# Substitutions in an antibody Fv against a Rieske domain-containing protein

Target, a Rieske domain-containing protein: MAFVRACGLSELEEDTPKRVELDGTPVSVVQTEGEVFAIHDICSHANVSLSEGEVEDCQIECWLHGSSFDLRTGKPSGLPATRPVPVYPVKIEGDDVLVSLNQES

Starting Fv, numbered sequentially along each chain: VH: QVQLLESGGGLVQPGRSLRLSCAASGFTLSRYVMHWVRQPPGKGLEWVSGSSKNGTVKVYADSVKGRFTISRDSAKNSLHLQMNSLRVEDTALYYCAKLNQQPKDDSGYFQNTSIWGQGTMVTVSS VL: AIRMTQSPSSLSASVGDRVTITCRASQSVGDTLNWYQQKPGKAPNLLIYAASSLASGVPSRFSGSGSGTDFTLTISSLQPEDFATYYCQQDYDVPLTFGGGTKVEIK

Modelled complex:
């Protein structure tokens, strides 16, 4: 479906999530290990922004309780979270990071 | 043996400042989200502030926002609370606490439990 | 902030009694609700996390139930060491909030 511009690629810093709002949907944009990912910004376990968490081993951590989510699939890698978080397709065009809110893995 | 030890409390006049410290032994604070929780004499528990593991997220109760600052000193394995513009309503026993959380790379020793100090008393009175 | 209302504020019970304490949240917290026990002159201690899971080392006579806004702590057979004040606490949303407490006293 349609891709929208989330941010500039030059605005991203390795392992530092960037929170953006795309049509009212909060999204965490993450550059790690040479790839760019887009994941829904709200933890599936608590009302906490994933963009406030740490990134390691292609996972993003909810800072409050320590749940981690795979940036490729959105699946939790450990408790307390048991439900996945939506992951969105990403496309890079020049300095534009484009995101589609239609979920795909 | 794990322990949290708070210090820096005392009797102060309204409008003054205090700095609380919390020293951890037997575990590393930077692995955990840490909190300050207070309890006025004879009253219930009130959450005051929290700090993410690396200290980049700092959150506060509305009653203290703008007056209190949470911080960490990783070299000293300590948590701190700078309390400015103190009010009579801030009078309480202040606990440093690791509340419930599942820390990354923990061997499981502190999963599904809490760690509290014994508190340091802050009294704000004319 | 999510307001937590505990009931009752105090109760008297005998050893062996079944005790039930309730906690209501002003909005849904899912299952991210904890119960703490506090004995006089001591720091609180975690009993129940995630609404119904026992914390490490907690006796099986303690149980928690509920989700969303209505939660219950039950002590199936009260023991002498259970006379304490109990607090519910949500960690779903910041600011974290505690209930007002329930004091359980010897009858």
């Amino acid at each position: 479906m349609a891709f929208v511009r989330a941010c500039g690629l030059s605005e991203l810093e390795e392992d530092t999530p960037k929170r953006v709002e795309l049509d009212g949907t909060p999204v965490s944009v993450v550059q790690t290990e040479g790839e760019v990912f887009a994941i829904h910004d709200i933890c599936s376990h608590a009302n906490v922004s994933l963009s406030e968490g740490e990134v390691e081993d292609c996972q993003i951590e909810c800072w409050l309780h320590g749940s981690s989510f795979d940036l490729r699939t959105g699946k939790p890698s450990g408790l307390p979270a048991t439900r996945p978080v939506p992951v969105y397709p990403v496309k890079i065009e020049g300095d534009d990071v484009l995101v589609s809110l239609n979920q795909e893995s | 043996q794990v322990q949290l030890l708070e210090s820096g409390g005392g009797l102060v006049q309204p409008g003054r400042s205090l700095r609380l410290s919390c020293a951890a032994s037997g575990f590393t604070l930077s692995r955990y989200v840490m909190h300050w929780v207070r309890q006025p004499p004879g009253k219930g528990l009130e959450w005051v502030s929290g700090s993410s593991k690396n200290g980049t997220v700092k959150v506060y109760a509305d009653s203290v926002k703008g007056r209190f600052t949470i911080s960490r000193d990783s070299a000293k394995n300590s948590l701190h609370l700078q309390m400015n513009s103190l009010r009579v309503e801030d009078t309480a026993l202040y606990y440093c606490a690791k509340l419930n959380q599942q820390p990354k790379d923990d061997s499981g020793y502190f999963q599904n439990t809490s760690i509290w100090g014994q508190g340091t008393m802050v009294t704000v009175s004319s | 902030a999510i307001r937590m209302t505990q009931s009752p504020s105090s109760l008297s019970a005998s050893v062996g009694d079944r005790v039930t304490i309730t906690c209501r949240a002003s909005q849904s917290v899912g299952d991210t609700l904890n119960w703490y026990q506090q004995k006089p002159g001591k720091a609180p201690n975690l009993l129940i996390y995630a609404a119904s899971s026992l914390a490490s080392g907690v006796p099986s006579r303690f149980s928690g139930s509920g989700s969303g806004t209505d939660f219950t702590l039950t002590i199936s057979s009260l023991q002498p060491e259970d006379f304490a004040t109990y607090y519910c606490q949500q960690d779903y949303d910041v600011p974290l909030t505690f209930g007002g407490g329930t004091k359980v006293e010897i009858k």

All structures and binding effects here are model predictions, and experiments might show otherwise.

## Step 1

The starting design, the first template, receives heavy-chain N100L and light-chain T32N. N100 grazes target H65, and T32 rests against target H45.

The predicted verdict is beneficial, and this variant becomes the template. L100 remains peripheral, while N32 keeps the packing and adds hydrogen bonds to H45 and its backbone. These bonds plausibly explain the gain, although neither substitution is tested alone.

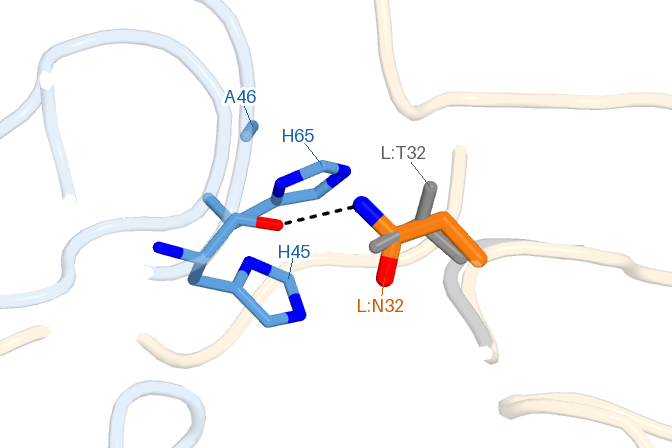
Light-chain T32N with target H45, A46 and H65, showing the old side chain in gray, the new in orange and target residues in blue. These views use one predicted model apiece and draw its polar contacts as dashes; some don't hold up in repeat predictions, and the text doesn't count them.

## Step 2

Heavy-chain N54V replaces a hydrogen-bond partner of target E54, and light-chain N32H replaces the asparagine bonded to target H45.

Predicted affinity is severely compromised, so the template stands. H32 makes the same kinds of contact as N32, but V54 hardly reaches E54. Losing a polar partner for the carboxylate may contribute, though poor accommodation of the histidine ring cannot be excluded.

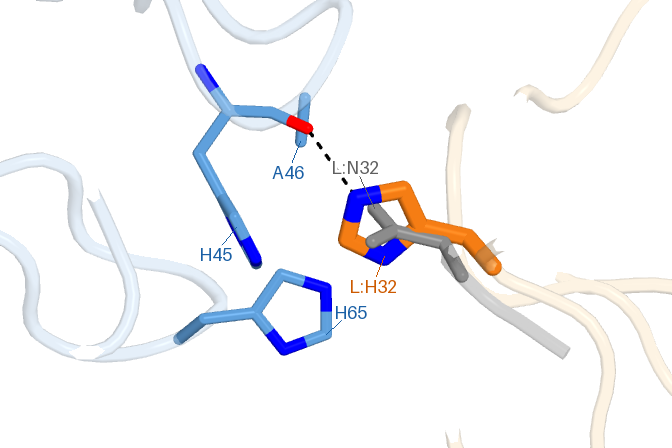
Light-chain N32H with target H45, A46 and H65.

## Step 3

Heavy-chain V57G and L100P are combined. V57 lies against target E52 and W63, while L100 only brushes target H65.

Interaction with the target is predicted to be disfavoured, and neither substitution is kept. G57 loses W63 and scarcely meets E52, P100 stays marginal, and light-chain N32 no longer packs against target H45. Glycine probably leaves the tryptophan less covered, and proline may distort CDR-H3.

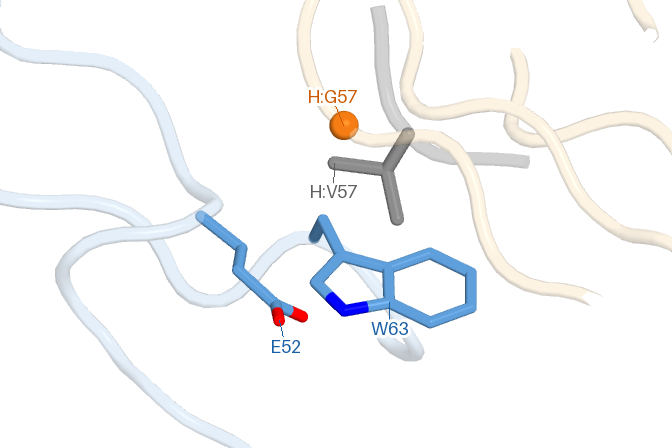
Heavy-chain V57G with target E52 and W63.

## Step 4

Heavy-chain N54R accompanies light-chain D91F. N54 hydrogen-bonds to target E54, and D91 packs against target H65, bonding to it through both side chain and backbone.

Relative to the template, the pair is likely detrimental to binding and is dropped. R54 forms a salt bridge with E54, F91 reaches target L64, and light-chain Y92 gains target H45. However, the side-chain bond to H65 disappears and heavy-chain Q102 leaves target P80. The added contacts apparently fail to compensate.

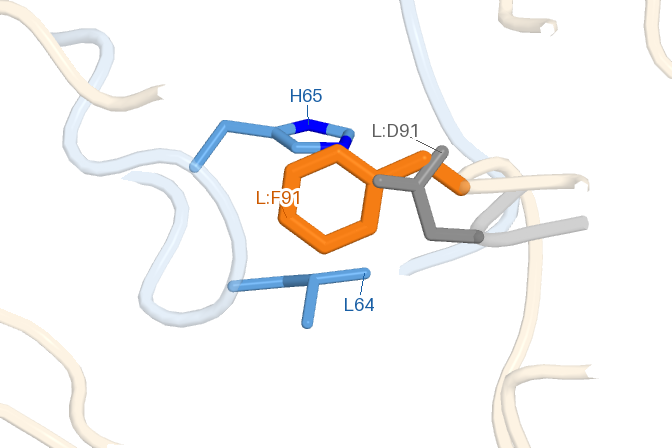
Light-chain D91F with target L64 and H65.

## Step 5

The substitutions are heavy-chain Q102N and light-chain V94I. Q102 shares a backbone hydrogen bond with target H65 and packs against target L79 and P80. V94 contacts target W63.

The modelled binder becomes stickier toward the target, and both substitutions enter the template. N102 gives up P80 but retains the other contacts and hydrogen-bonds to the L79 backbone, while I94 stays on W63. The shorter amide may be better positioned, or isoleucine may cover the indole more fully.

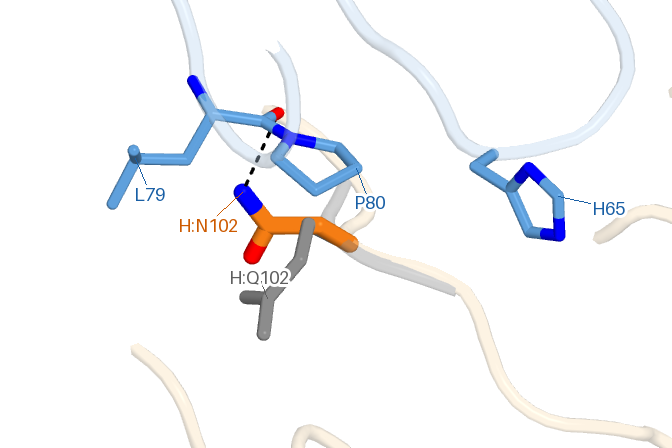
Heavy-chain Q102N with target H65, L79 and P80.

## Step 6

Heavy-chain N54H is paired with V57G. In this template N54 only skims target E54, while V57 packs against target E52 and W63.

Predicted binding worsens sharply, leaving the template unchanged. Heavy-chain H54, S52 and T56 all hydrogen-bond to E54, with H54 using its backbone. G57 and S52 lose W63, although heavy-chain H35 gains it. Together with step 3, this suggests that valine packing at position 57 matters and that extra polar contacts do not replace it.

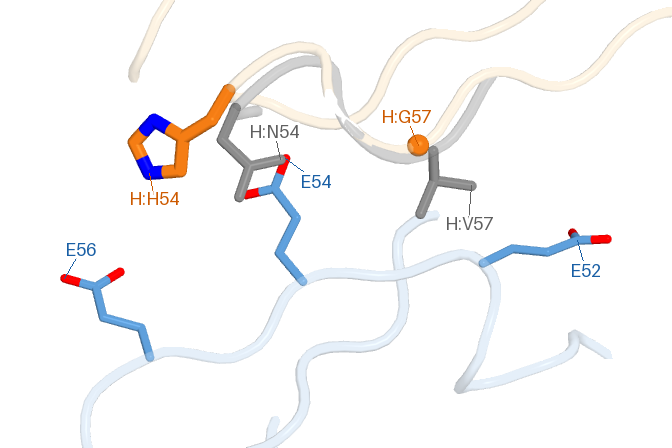
Heavy-chain V57G and N54H with target E52, E54 and E56, the old binder overlaid on the new pose.

## Step 7

Heavy-chain V33L is combined with the light-chain reversion I94V. Both existing residues sit against target W63.

The computed verdict is strongly detrimental, and the variant is discarded. Both replacements still touch W63, and L33 also reaches target L64, but heavy-chain N102 loses its hydrogen bond and packing with target L79. The larger leucine may displace CDR-H3, and the reversion may undo part of the gain from step 5.

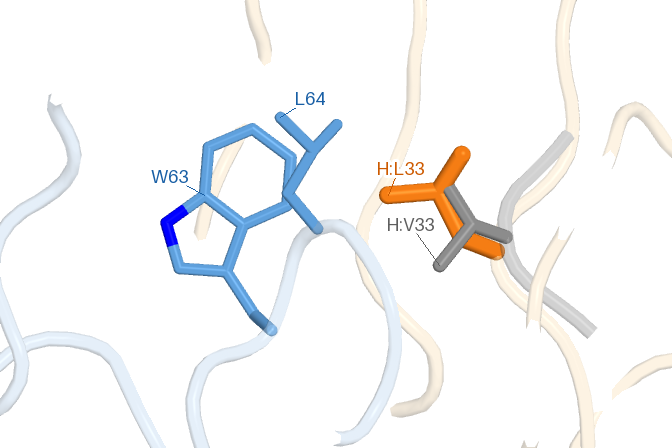
Heavy-chain V33L with target W63 and L64.

## Step 8

Heavy-chain L100P is applied with light-chain N32L. L100 lies at the fringe of target H65, and N32 packs against and hydrogen-bonds to target H45.

Modelled affinity is compromised, so the template is retained. L32 contacts target H45 and A46 but forms neither hydrogen bond, and P100 remains peripheral. Heavy-chain V33 gains target L64, while heavy-chain N102 gains target P80 and loses its bond to target L79. Nonpolar contact seems a poor exchange for these bonds, though proline may share responsibility.

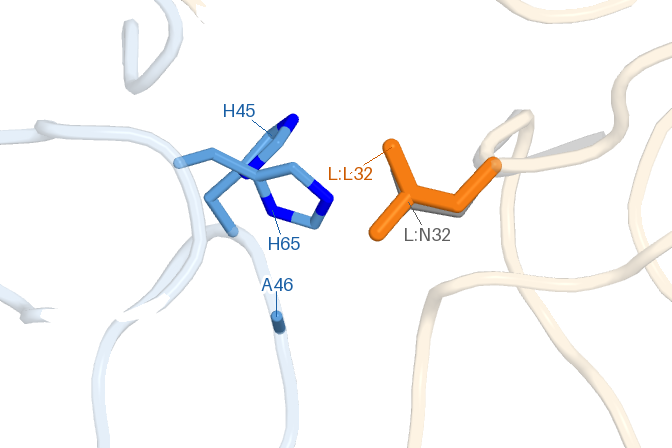
Light-chain N32L with target H45, A46 and H65.

## Step 9

Heavy-chain V59L and Q101N alter residues that rest on target W63 and H65, respectively.

Under this variant, interaction is expected to be heavily disfavoured, and neither substitution is carried forward. L59 and N101 keep the same partners, so the contacts do not explain the loss.

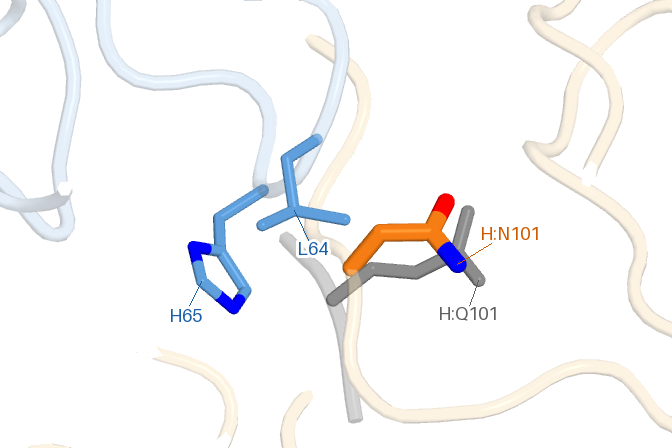
Heavy-chain Q101N with target L64 and H65.

## Step 10

Heavy-chain F110Y joins light-chain D93E. F110 has no stable contact with the target, whereas D93 hydrogen-bonds to and packs against target N47.

The pair is predicted to benefit binding and is adopted into the template. E93 keeps the hydrogen bond without the packing, and Y110 likewise makes no lasting contact. No new contact accounts for the gain, although tyrosine could act indirectly on the shape of CDR-H3.

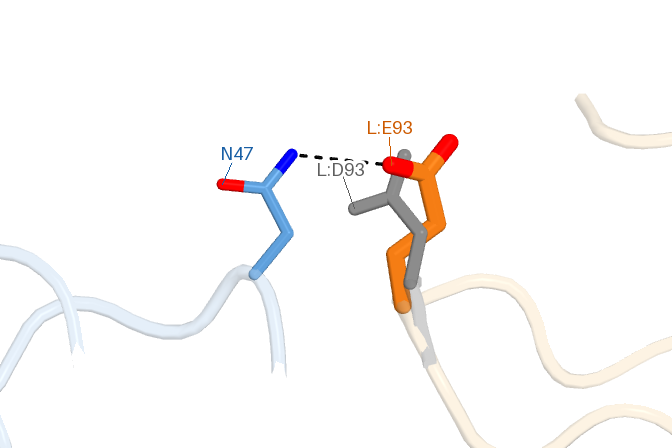
Light-chain D93E with target N47.

## Step 11

Heavy-chain V33I and light-chain D91H are introduced. V33 touches target W63, and D91 packs against and hydrogen-bonds to target H65.

The binder is predicted to be less sticky, and the template stays. I33 extends to target L64 and H65, light-chain H91 adds L64 while preserving both bonds to H65, and heavy-chain N102 gains target G66. Crowding, or loss of the aspartate's charge beside the target histidine, could outweigh the broader contact.

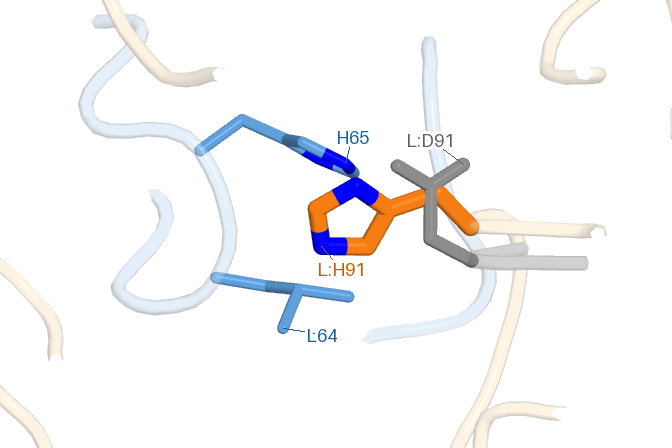
Light-chain D91H with target L64 and H65.

## Step 12

Heavy-chain V33I is now paired with L100F. V33 packs against target W63, and L100 makes only glancing contact with target H65.

The predicted binding verdict is worse, and both are set aside. I33 again spans target W63, L64 and H65, while F100 packs against H65 and target P80. Every variant enlarging position 33 has lost ground, suggesting limited room there, although each carries a second substitution.

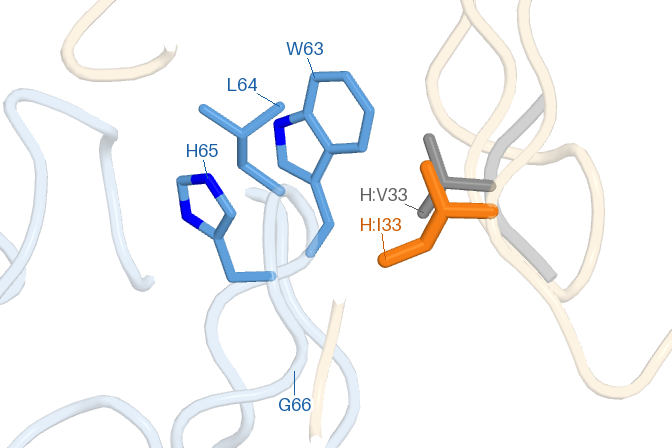
Heavy-chain V33I with target W63, L64, H65 and G66.

## Step 13

Light-chain D91G and I94T replace the aspartate bonded to target H65 and the isoleucine against target W63.

Modelling finds the variant detrimental, so the template holds. G91 keeps only the backbone bond to H65, and T94 offers W63 a smaller, more polar surface. Either could weaken binding. Steps 4, 11 and 13 all remove the carboxylate at position 91, consistent with a preference for aspartate.

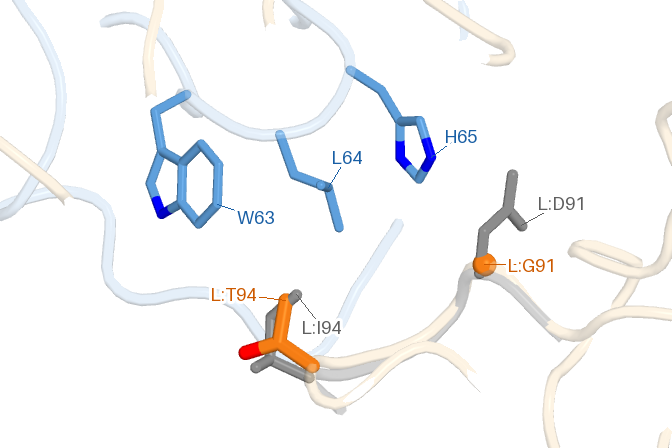
Light-chain D91G and I94T with target W63, L64 and H65.

## Step 14

Heavy-chain N102Y accompanies the light-chain reversion E93D. N102 hydrogen-bonds to the backbones of target H65 and L79 and packs against L79. E93 bonds to target N47.

Predicted affinity is essentially unaltered, and the template is kept. Y102 trades the L79 bond for packing on target P80, and D93 both bonds to and packs against N47. Light-chain Y92 gains target H45, while H65 loses heavy-chain Q101 packing and the backbone bond from light-chain D91. These changes appear to balance.

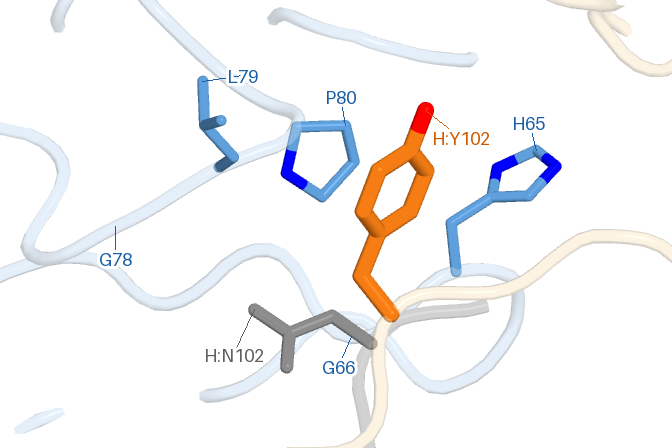
Heavy-chain N102Y with target H65, G66, G78, L79 and P80.

## Step 15

Heavy-chain N102Y is combined with light-chain E93S. N102 engages target H65 and L79, and E93 hydrogen-bonds to target N47.

Interaction is expected to be about the same, so the template is not replaced. Y102 keeps the backbone bond to H65 and moves from L79 to target P80, while light-chain D91 again loses its backbone bond to H65. S93 still bonds to N47, suggesting that position 93 does not require a negative charge.

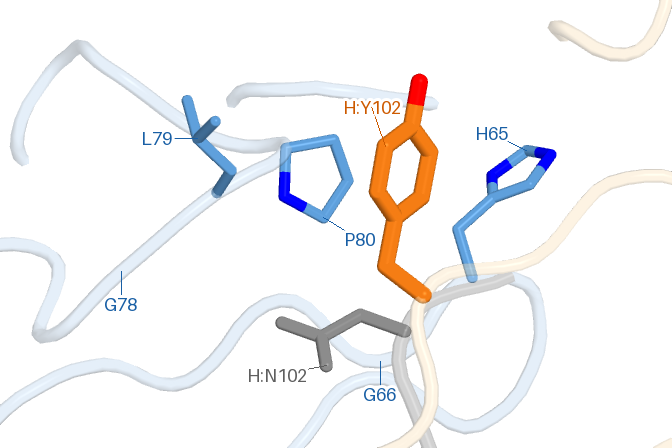
Heavy-chain N102Y with target H65, G66, G78, L79 and P80.

## Final design and target preferences

The best design is the template from step 10, carrying heavy-chain N100L, Q102N and F110Y and light-chain T32N, D93E and V94I. It is predicted to bind far better than the starting Fv, with a confidently modelled interface.

Final sequence: VH: QVQLLESGGGLVQPGRSLRLSCAASGFTLSRYVMHWVRQPPGKGLEWVSGSSKNGTVKVYADSVKGRFTISRDSAKNSLHLQMNSLRVEDTALYYCAKLLQNPKDDSGYYQNTSIWGQGTMVTVSS VL: AIRMTQSPSSLSASVGDRVTITCRASQSVGDNLNWYQQKPGKAPNLLIYAASSLASGVPSRFSGSGSGTDFTLTISSLQPEDFATYYCQQDYEIPLTFGGGTKVEIK

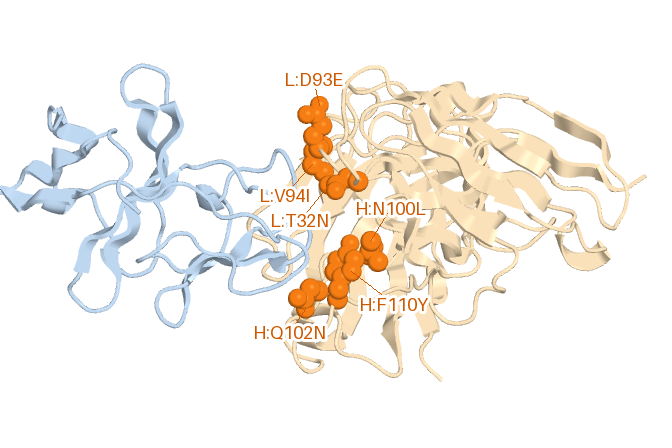
The final complex, with the target in pale blue, the binder in pale orange and side chains that differ from the start as orange spheres.

The predictions favour compact, branched hydrophobic residues around target W63: heavy-chain V33, V57 and V59 and light-chain I94, alongside heavy-chain S52. They favour polar partners for the target histidines, with light-chain N32 at H45, and light-chain D91 and heavy-chain Q101 at H65. The backbone of heavy-chain position 102 also bonds to H65, and either asparagine or tyrosine appears acceptable there.

Target N47 pairs with the backbone of light-chain Y92 and a hydrogen-bonding residue at light-chain position 93, where glutamate, aspartate and serine all serve. Heavy-chain K53 and K104 form salt bridges with target E61 in the final model, though neither is varied.

Because substitutions come in pairs, individual preferences remain inferences. The predictions argue against enlarging heavy-chain V33 or V59, removing the V57 side chain, shortening Q101, or placing proline or phenylalanine at heavy-chain position 100. They also disfavour the tested replacements of heavy-chain N54 and light-chain N32, D91 and I94. Added bulk near target L64 and H65 brings more contacts but no predicted gain.